Antibody Fv design against a RelE/ParE family toxin

The target is a type II toxin-antitoxin system RelE/ParE family toxin from Micrococcales.

Target sequence: MSALSWREHPAAREEYLDALAWYDDQEAGLGDRLGDDLDNGVDFIREWPDSAPLYRGRQRIPRLRRKGTDVFPYGIIYFVRDDEVIVVAYAHERRRPGYWRKRLKDL

Starting Fv, numbered sequentially along each chain: VH: EVQLVESGGGLVQPGGSLRLSCAASGFDVDDYLIHWVRQAPGKGLEWVAYIRRDIDVTYYADSVKGRFTISADTSKNTAYLQMNSLRAEDTAVYYCAREPIEEYGYNAYFDYWGQGTLVTVSS VL: DIQMTQSPSSLSASVGDRVTITCRASQSIGNLLAWYQQKPGKAPKLLIYSASTLASGVPSRFSGSRSGTDFTLTISSLQPEDFATYYCQQYDVYRSITFGQGTKVEIK

Modelled complex:
């Protein structure tokens, strides 16, 4: 009954931090709220790694899933390997489909 | 070359149903967000719904939530608005509209609009 | 929910006049505001996005600006073809999209 370990691609970490900064620039405190929404999403994935829908795009290997955030327009793109959650992207809903695909080569 | 053409409007009684179509050309509906925006006669614009099909995301205005369903068919490059339990206040010209691709995705605005199709809900 | 208060609801002006239309957001929306022009029987046409960026093909007499939660569309020298209804449109940072109620510009 333990959550899986996890890690994230360096570019996903970078976009996480950039997104929090952008939202704080719109209204102070929004970045923290986005961070909570994303962190809660990761926590959910770590406990229930197979419950999120499969990503339906053209990328077939690895088997990717997307967990949508509760409040903000984001999805967490991830897969599981060797009982570890690997976060590929924190993707805004309006970004170009599959923009994170090249990150898979580093993982 | 980008074009959106709405169809399927008409006269319908309260409680009835209607399906609107938005045929796209010059771009792939799978790659963009498609919106429906309506305008009651003599009134302003009201956003209705959007779809991002490749990730199965849909969103609805509170005024239509539970009654309207937005969908898309990639083989026909067409978006749809299924309208059920129609009310008199749903009477409007219905436009479909497209967002441009944004590098970071933070903004939403509509660069291409269809001509609109009139829906009249009247007994 | 964010409310957009657009003013005035209508105005009359002469060709050559400087015309100003205002939208006020009920909370901060950053620069996430667009302006549209709509002529009778036609679909809206995008004029300005991101508060101040002129859309392709839009004449330079149109401009947009922001001061806090107040947004302004300015037509520096009104032309006969500018007779129309103008709408602002916001996108909140969550997902909602709201239009102002519109401003009808009539030529005296």
């Amino acid at each position: 009954m333990s959550a899986l370990s996890w890690r994230e691609h360096p570019a996903a970490r970078e976009e996480y931090l950039d997104a929090l900064a952008w939202y704080d620039d719109q209204e102070a405190g929004l970045g923290d709220r986005l961070g909570d929404d994303l962190d809660n999403g990761v926590d959910f994935i770590r406990e229930w790694p197979d419950s999120a829908p499969l990503y339906r795009g053209r990328q077939r290997i690895p088997r990717l899933r997307r967990k949508g955030t509760d409040v903000f327009p984001y999805g967490i793109i991830y897969f599981v390997r060797d009982d570890e959650v690997i976060v590929v992207a924190y993707a805004h809903e309006r970004r170009r489909p599959g923009y994170w695909r090249k990150r898979l080569k580093d993982l | 070359e980008v074009q959106l053409v709405e169809s399927g409007g008409g006269l319908v009684q309260p409680g009835g149903s209607l399906r609107l179509s938005c045929a796209a050309s010059g771009f792939d509906v799978d790659d963009y967000l498609i919106h429906w925006v309506r305008q009651a006669p003599g009134k302003g614009l009201e956003w209705v719904a959007y779809i991002r099909r490749d990730i199965d995301v849909t969103y609805y205005a509170d005024s239509v939530k539970g009654r309207f369903t937005i969908s898309a068919d990639t083989s026909k490059n067409t978006a749809y608005l299924q309208m059920n339990s129609l009310r008199a206040e749903d009477t409007a010209v219905y436009y479909c509209a497209r967002e441009p691709i944004e590098e970071y995705g933070y903004n939403a605005y509509f660069d291409y609009w269809g001509q609109g199709t009139l829906v009249t809900v009247s007994s | 929910d964010i409310q957009m208060t657009q003013s005035p609801s209508s105005l009359s002006a002469s060709v050559g006049d400087r015309v100003t239309i205002t939208c006020r957001a009920s909370q901060s929306i950053g620069n996430l505001l667009a302006w549209y022009q709509q002529k009778p029987g036609k679909a809206p046409k995008l004029l300005i996005y991101s508060a101040s960026t002129l859309a392709s093909g839009v004449p330079s007499r149109f401009s947009g600006s922001r001061s806090g939660t107040d947004f302004t569309l300015t037509i520096s020298s009104l032309q006969p073809e500018d007779f129309a209804t103008y709408y602002c449109q916001q996108y909140d940072v969550y997902r909602s999209i709201t239009f102002g109620q519109g401003t009808k510009v009539e030529i005296k």

All structures and binding effects described here are computed predictions, not measurements.

The first variant carries light-chain V93I in CDR-L3, where the valine rests against target Y23 and L30 and hydrogen-bonds to Y23 through its backbone. Following V93I, the complex shows essentially unchanged predicted binding, so the starting design remains the current lead. Isoleucine keeps the packing but loses the hydrogen bond, and its extra carbon seems to add little on this helical surface.

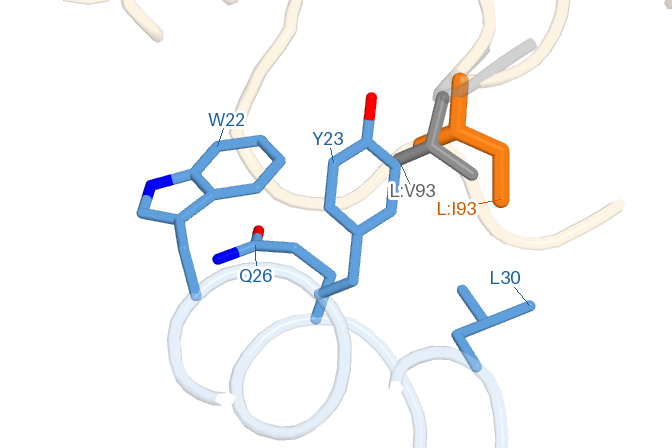
Light-chain V93I beside target W22, Y23, Q26 and L30, with the old side chain in gray, the new one in orange and target residues in blue. The close-ups each come from a single predicted structure, whose polar contacts are dashed; the description keeps to bonds found in a majority of the models.

Heavy-chain Y104D replaces a CDR-H3 tyrosine that only grazes target H92 and R95. Predicted binding after Y104D is far worse than that of the current lead, and valuable as an acid might seem near an arginine, the mutation is dropped. The variant has no reliable pose, and the tyrosine's faint contacts do not explain the loss. A small, charged side chain may disturb the loop's shape.

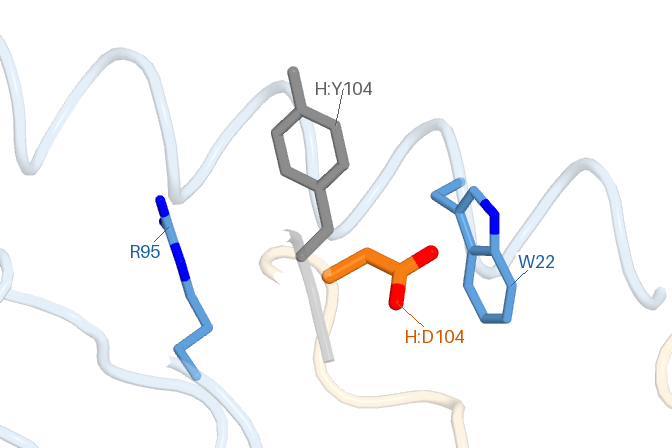
Heavy-chain Y104D laid onto the earlier design's pose, with target W22 and R95.

Heavy-chain G105A adds a methyl group to the neighboring glycine, whose backbone hydrogen-bonds to target H92. The variant's engagement with the target likely fades, and the glycine stays. No dependable pose emerges. Glycine fits tight spaces and adopts backbone angles that alanine disfavors, and either property could matter here.

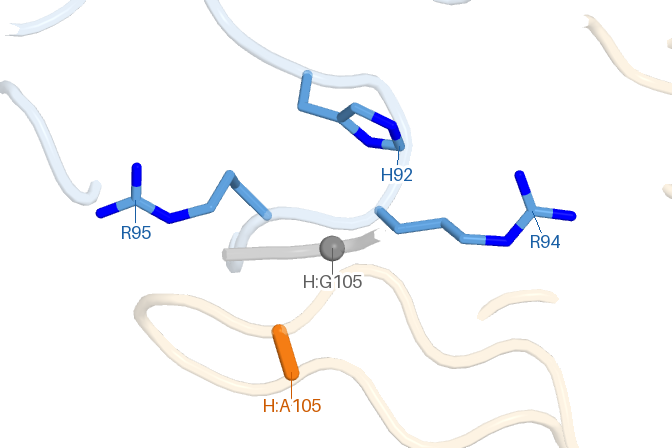
Heavy-chain G105A with target H92, R94 and R95.

Heavy-chain I101H is paired with light-chain Y91F. The CDR-H3 isoleucine lies against target R96, while the CDR-L3 tyrosine both packs against and hydrogen-bonds to target R94. The pair appears beneficial to predicted binding and gives a new current lead. Heavy-chain H101 keeps the R96 packing and adds a hydrogen bond, whereas light-chain F91 retains only its packing. Heavy-chain Y50 loses its bond to target E93, and heavy-chain E99 and A108 stop packing against R94. Histidine may suit the partly polar arginine better than isoleucine does, but neither mutation can be credited alone.

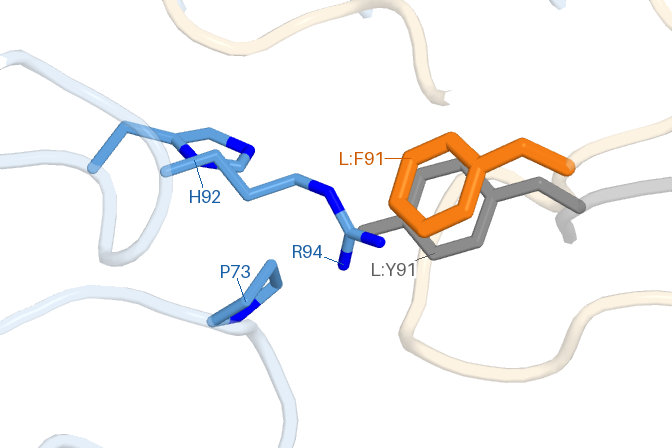
Light-chain Y91F with target P73, H92 and R94.

Heavy-chain R52Q comes with light-chain G30P. The CDR-H2 arginine hydrogen-bonds to the backbone of target E93 and R95 and leans on P97; the CDR-L1 glycine hardly reaches target Q26. With these mutations, the binder's modelled hold on the target loosens sharply, and both are discarded. The complex cannot be placed with confidence. Glutamine may be too short to replace arginine's backbone bonds, though proline could also distort CDR-L1.

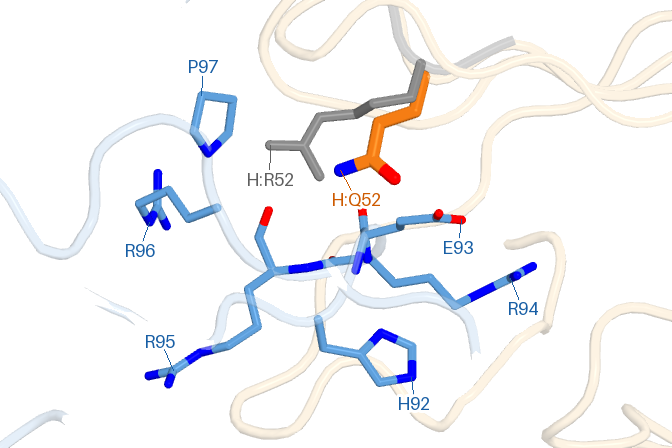
Heavy-chain R52Q laid onto the earlier design's pose, with target H92 through P97.

Light-chain F91M and Y94G change CDR-L3 rings that sit against target R94 and against target V71 and F72, respectively. Against the target, this variant is predicted to perform worse than the current lead, which stands. Methionine still packs against R94, and CDR-H3 gains contacts there, but the glycine merely brushes target P73. Light-chain V93 also loses its contacts with target W22 and Q26 and its bond to Y23. Uncovering the hydrophobic V71 and F72 is a plausible cause, although the mutations are not separated.

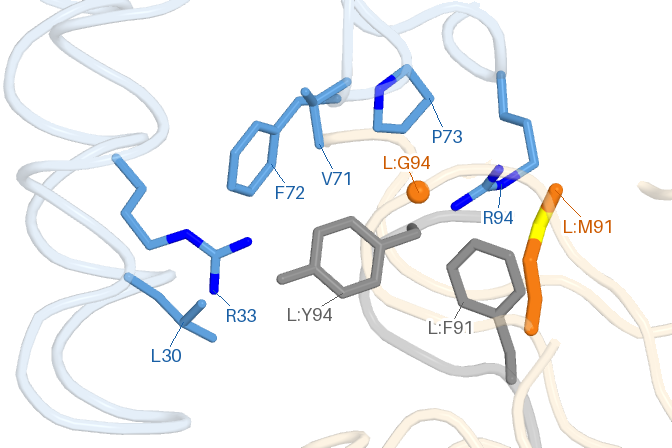
Light-chain Y94G and F91M with target L30, R33, V71, F72, P73 and R94.

Heavy-chain Y104L returns to the tyrosine at the fringe of target H92 and R95. Following Y104L, the complex shows about the same computed binding, and the tyrosine is kept. Leucine makes equally marginal contact, while heavy-chain E99 and A108 resume packing against target R94. Set beside the aspartate result, this suggests that the position needs bulk or a lack of charge more than an aromatic ring.

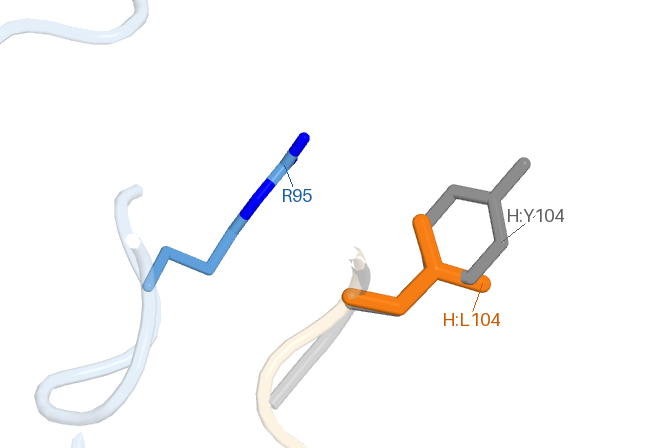
Heavy-chain Y104L with target R95.

Light-chain F91Q puts a polar amide in place of the ring that packs against target R94. Binding after F91Q is predicted to be better than that of the current lead, and the variant takes over that role. Glutamine itself scarcely contacts R94, while heavy-chain E99 and A108 pack against it again. That packing also returned in the previous two variants without a benefit, so the contacts do not fully explain the gain. A slimmer, polar neighbor may accommodate the charged arginine more easily.

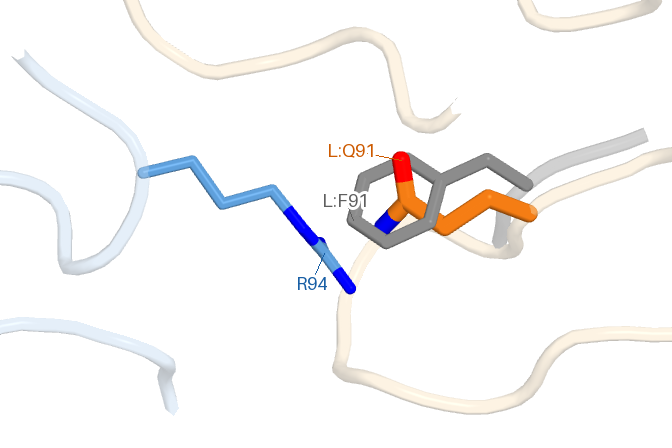
Light-chain F91Q with target R94.

Light-chain V93S and R95H alter CDR-L3 together. In the current lead, the valine touches target W22, Y23 and Q26, with a backbone bond to Y23. The arginine hydrogen-bonds to the backbone of target V71 and F72, rests on P73 and forms a salt bridge with E93. The variant's engagement with the target likely weakens, so neither mutation is kept. Serine retains only packing with Y23 and histidine only packing with P73, while CDR-H2 loses contacts with target Y55, R56 and P97. Histidine, shorter and mostly neutral, probably cannot reproduce the arginine's network, though serine may share the cost.

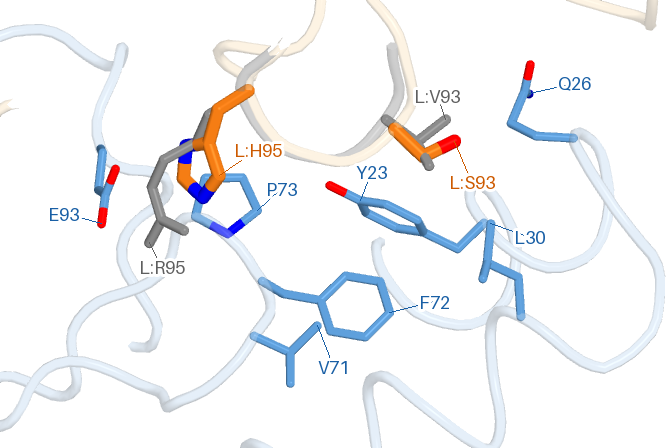
Light-chain R95H and V93S with target Y23, Q26, L30, V71, F72, P73 and E93.

Heavy-chain Y106L is combined with the same light-chain R95H. The CDR-H3 tyrosine lies against target W22, Y23 and H92, and the arginine links target V71, F72, P73 and E93 as before. The combination appears strongly detrimental to predicted binding and is set aside. Leucine no longer reaches Y23, histidine again keeps only P73, and light-chain V93 loses W22. New contacts from heavy-chain R52 and Y59 to target E93 evidently do not compensate. The steeper fall than in the previous variant hints that this aromatic patch favors a broad ring, but Y106L is not tested alone.

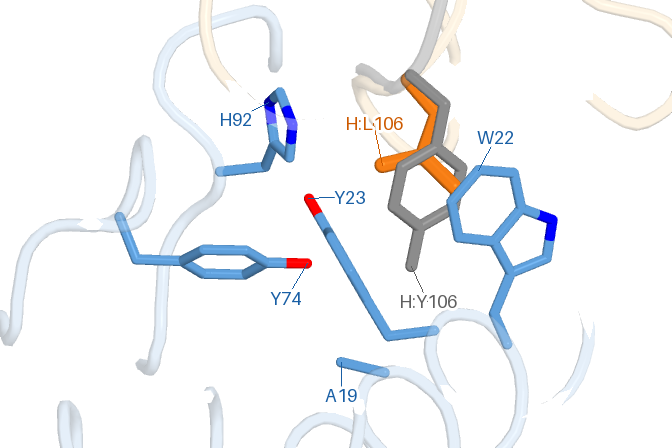
Heavy-chain Y106L with target A19, W22, Y23, Y74 and H92.

Light-chain Y94F removes the hydroxyl from a tyrosine that, in the current lead, hydrogen-bonds to target R33 and covers V71 and F72. With Y94F, the binder's predicted hold is about the same, and the lead does not change. Phenylalanine gives up the R33 bond but preserves the packing. Elsewhere, heavy-chain Y106 gains a bond to target Y74 and heavy-chain A108 loses contact with target R94. Together with the glycine variant, this suggests that the ring matters more than its hydroxyl.

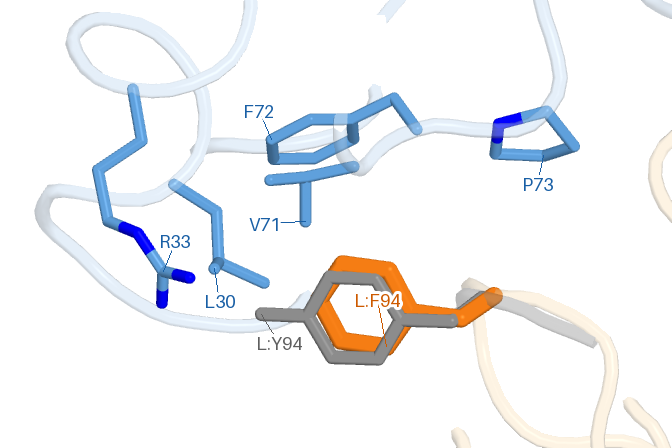
Light-chain Y94F with target L30, R33, V71, F72 and P73.

Heavy-chain L33G and R52T shorten the CDR-H1 leucine beside target R94 and the CDR-H2 arginine that grips the backbone of target E93 and R95 and touches P97. Against the target, the variant is predicted to perform far worse than the current lead and is not carried forward. It yields no trustworthy pose. Both mutations probably withdraw support from the same target loop. Each variant lacking heavy-chain R52 fares poorly, but each carries another mutation, so the arginine's importance remains an inference.

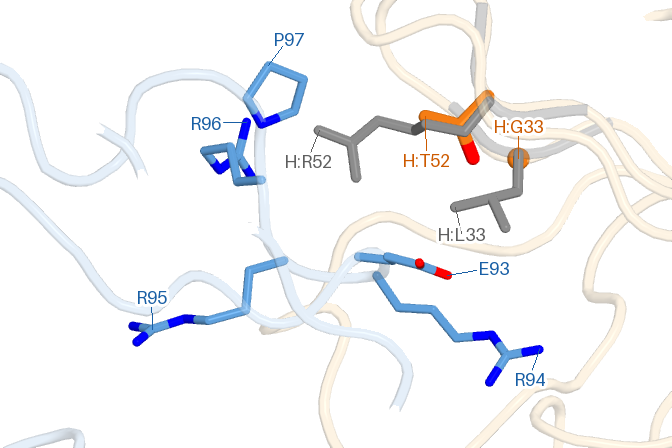
Heavy-chain R52T and L33G laid onto the earlier design's pose, with target E93 through P97.

Heavy-chain Y104F takes the hydroxyl off the tyrosine that skims target H92 and R95. Following Y104F, the complex shows little change in modelled binding, and the current lead is retained. Phenylalanine stays just as peripheral, and heavy-chain A108 loses its packing against target R94. Tyrosine, leucine and phenylalanine thus seem interchangeable here, consistent with a need for a sizeable uncharged side chain.

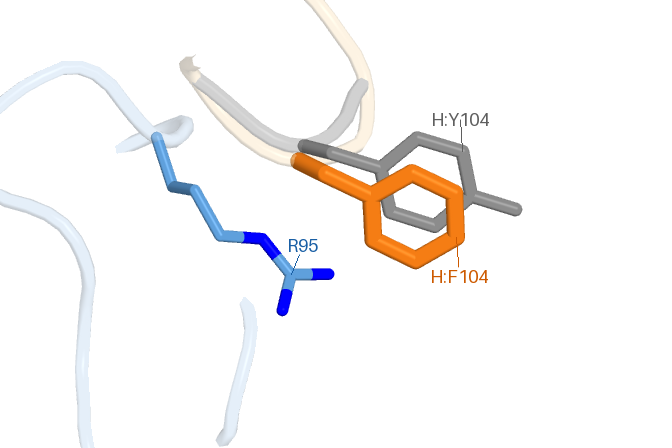
Heavy-chain Y104F with target R95.

Heavy-chain D31A and E103D change a CDR-H1 aspartate at the edge of target P97 and a CDR-H3 glutamate whose backbone hydrogen-bonds to target R95. Predicted binding after these mutations is on par with that of the current lead, so neither is adopted. Alanine remains barely in contact, and the new aspartate keeps the backbone bond. Light-chain V93 gains contact with target L30, while heavy-chain D56 loses target R56. The tolerance probably reflects how little either original side chain touches the target.

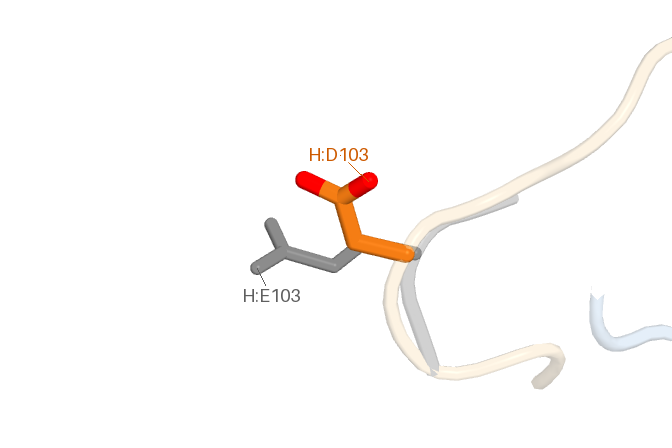
Heavy-chain E103D, with no target residue close enough to be drawn.

Heavy-chain D54E and light-chain G30F enlarge a CDR-H2 aspartate resting on target P97 and the CDR-L1 glycine that just reaches target Q26. The variant's engagement with the target likely remains steady, leaving the current lead in place. Glutamate keeps P97 and adds packing and a hydrogen bond with target Y55, and phenylalanine packs against Q26, while heavy-chain D56 loses target R56. The added contacts may be too exposed to solvent to contribute much.

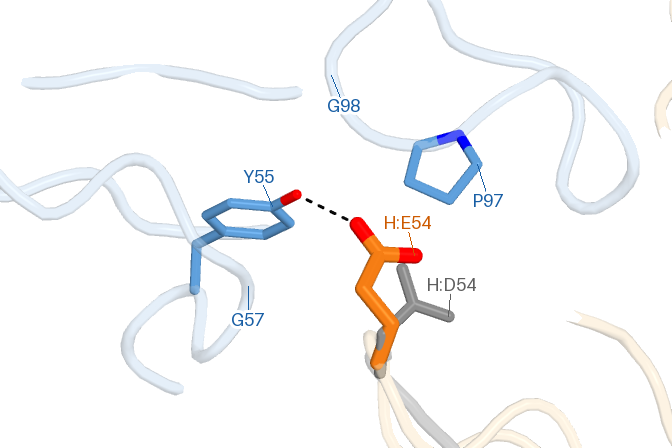
Heavy-chain D54E with target Y55, G57, P97 and G98.

Heavy-chain E99D and E103P both fall in CDR-H3. E99 packs against target R94 and forms a salt bridge with it, and E103 bonds to target R95 through its backbone. The pair appears beneficial to computed binding, and the variant becomes the current lead. Aspartate and proline preserve those interactions. Heavy-chain D31 gains packing with target P97, heavy-chain Y50 regains its bond to target E93, and the backbone of heavy-chain I55 bonds to target R66, while heavy-chain D54, D56 and A108 lose contacts. Proline may stiffen the loop and the shorter acid may draw R94 closer, but their contributions cannot be separated.

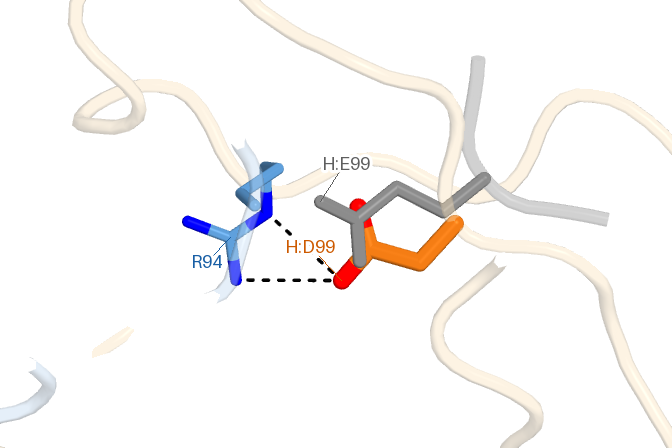
Heavy-chain E99D with target R94.

This lead is the best design overall, with heavy-chain E99D, I101H and E103P and light-chain Y91Q, reached by way of phenylalanine. Its predicted binding is far better than that of the starting design, and its interface is modelled with confidence. In this final model, light-chain Q91 hydrogen-bonds to target R94.

Final sequence: VH: EVQLVESGGGLVQPGGSLRLSCAASGFDVDDYLIHWVRQAPGKGLEWVAYIRRDIDVTYYADSVKGRFTISADTSKNTAYLQMNSLRAEDTAVYYCARDPHEPYGYNAYFDYWGQGTLVTVSS VL: DIQMTQSPSSLSASVGDRVTITCRASQSIGNLLAWYQQKPGKAPKLLIYSASTLASGVPSRFSGSRSGTDFTLTISSLQPEDFATYYCQQQDVYRSITFGQGTKVEIK

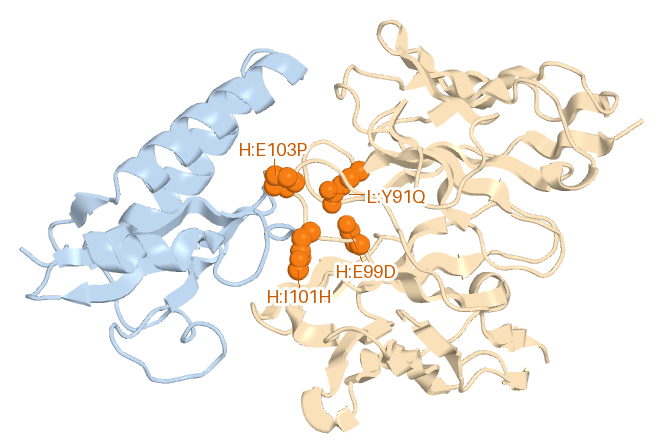
The whole final complex, with the target in pale blue, the binder in pale orange and side chains that differ from the start as orange spheres.

The predictions favor a binder built around the target loop from H92 to P97. Target R94 is well served by an acid at heavy-chain 99, leucine at heavy-chain 33 and glutamine rather than phenylalanine at light-chain 91. Glycine at heavy-chain 105 bonds to this loop and is preferred over alanine. Histidine at heavy-chain 101 and proline at heavy-chain 103 are worth keeping, although each arrived with a partner mutation.

Paired variants also point to retaining the arginines at heavy-chain 52 and light-chain 95, which reach the target's backbone, with the latter also bridging to target E93. They likewise favor aromatic rings at heavy-chain 106, against target W22 and Y23, and at light-chain 94, over target V71 and F72. Heavy-chain 104 accepts large uncharged residues, and light-chain 93 accepts valine or isoleucine. The models argue against aspartate at heavy-chain 104 and against shrinking the anchoring arginines and rings, and they show no clear reward for extra bulk at heavy-chain 54 and light-chain 30.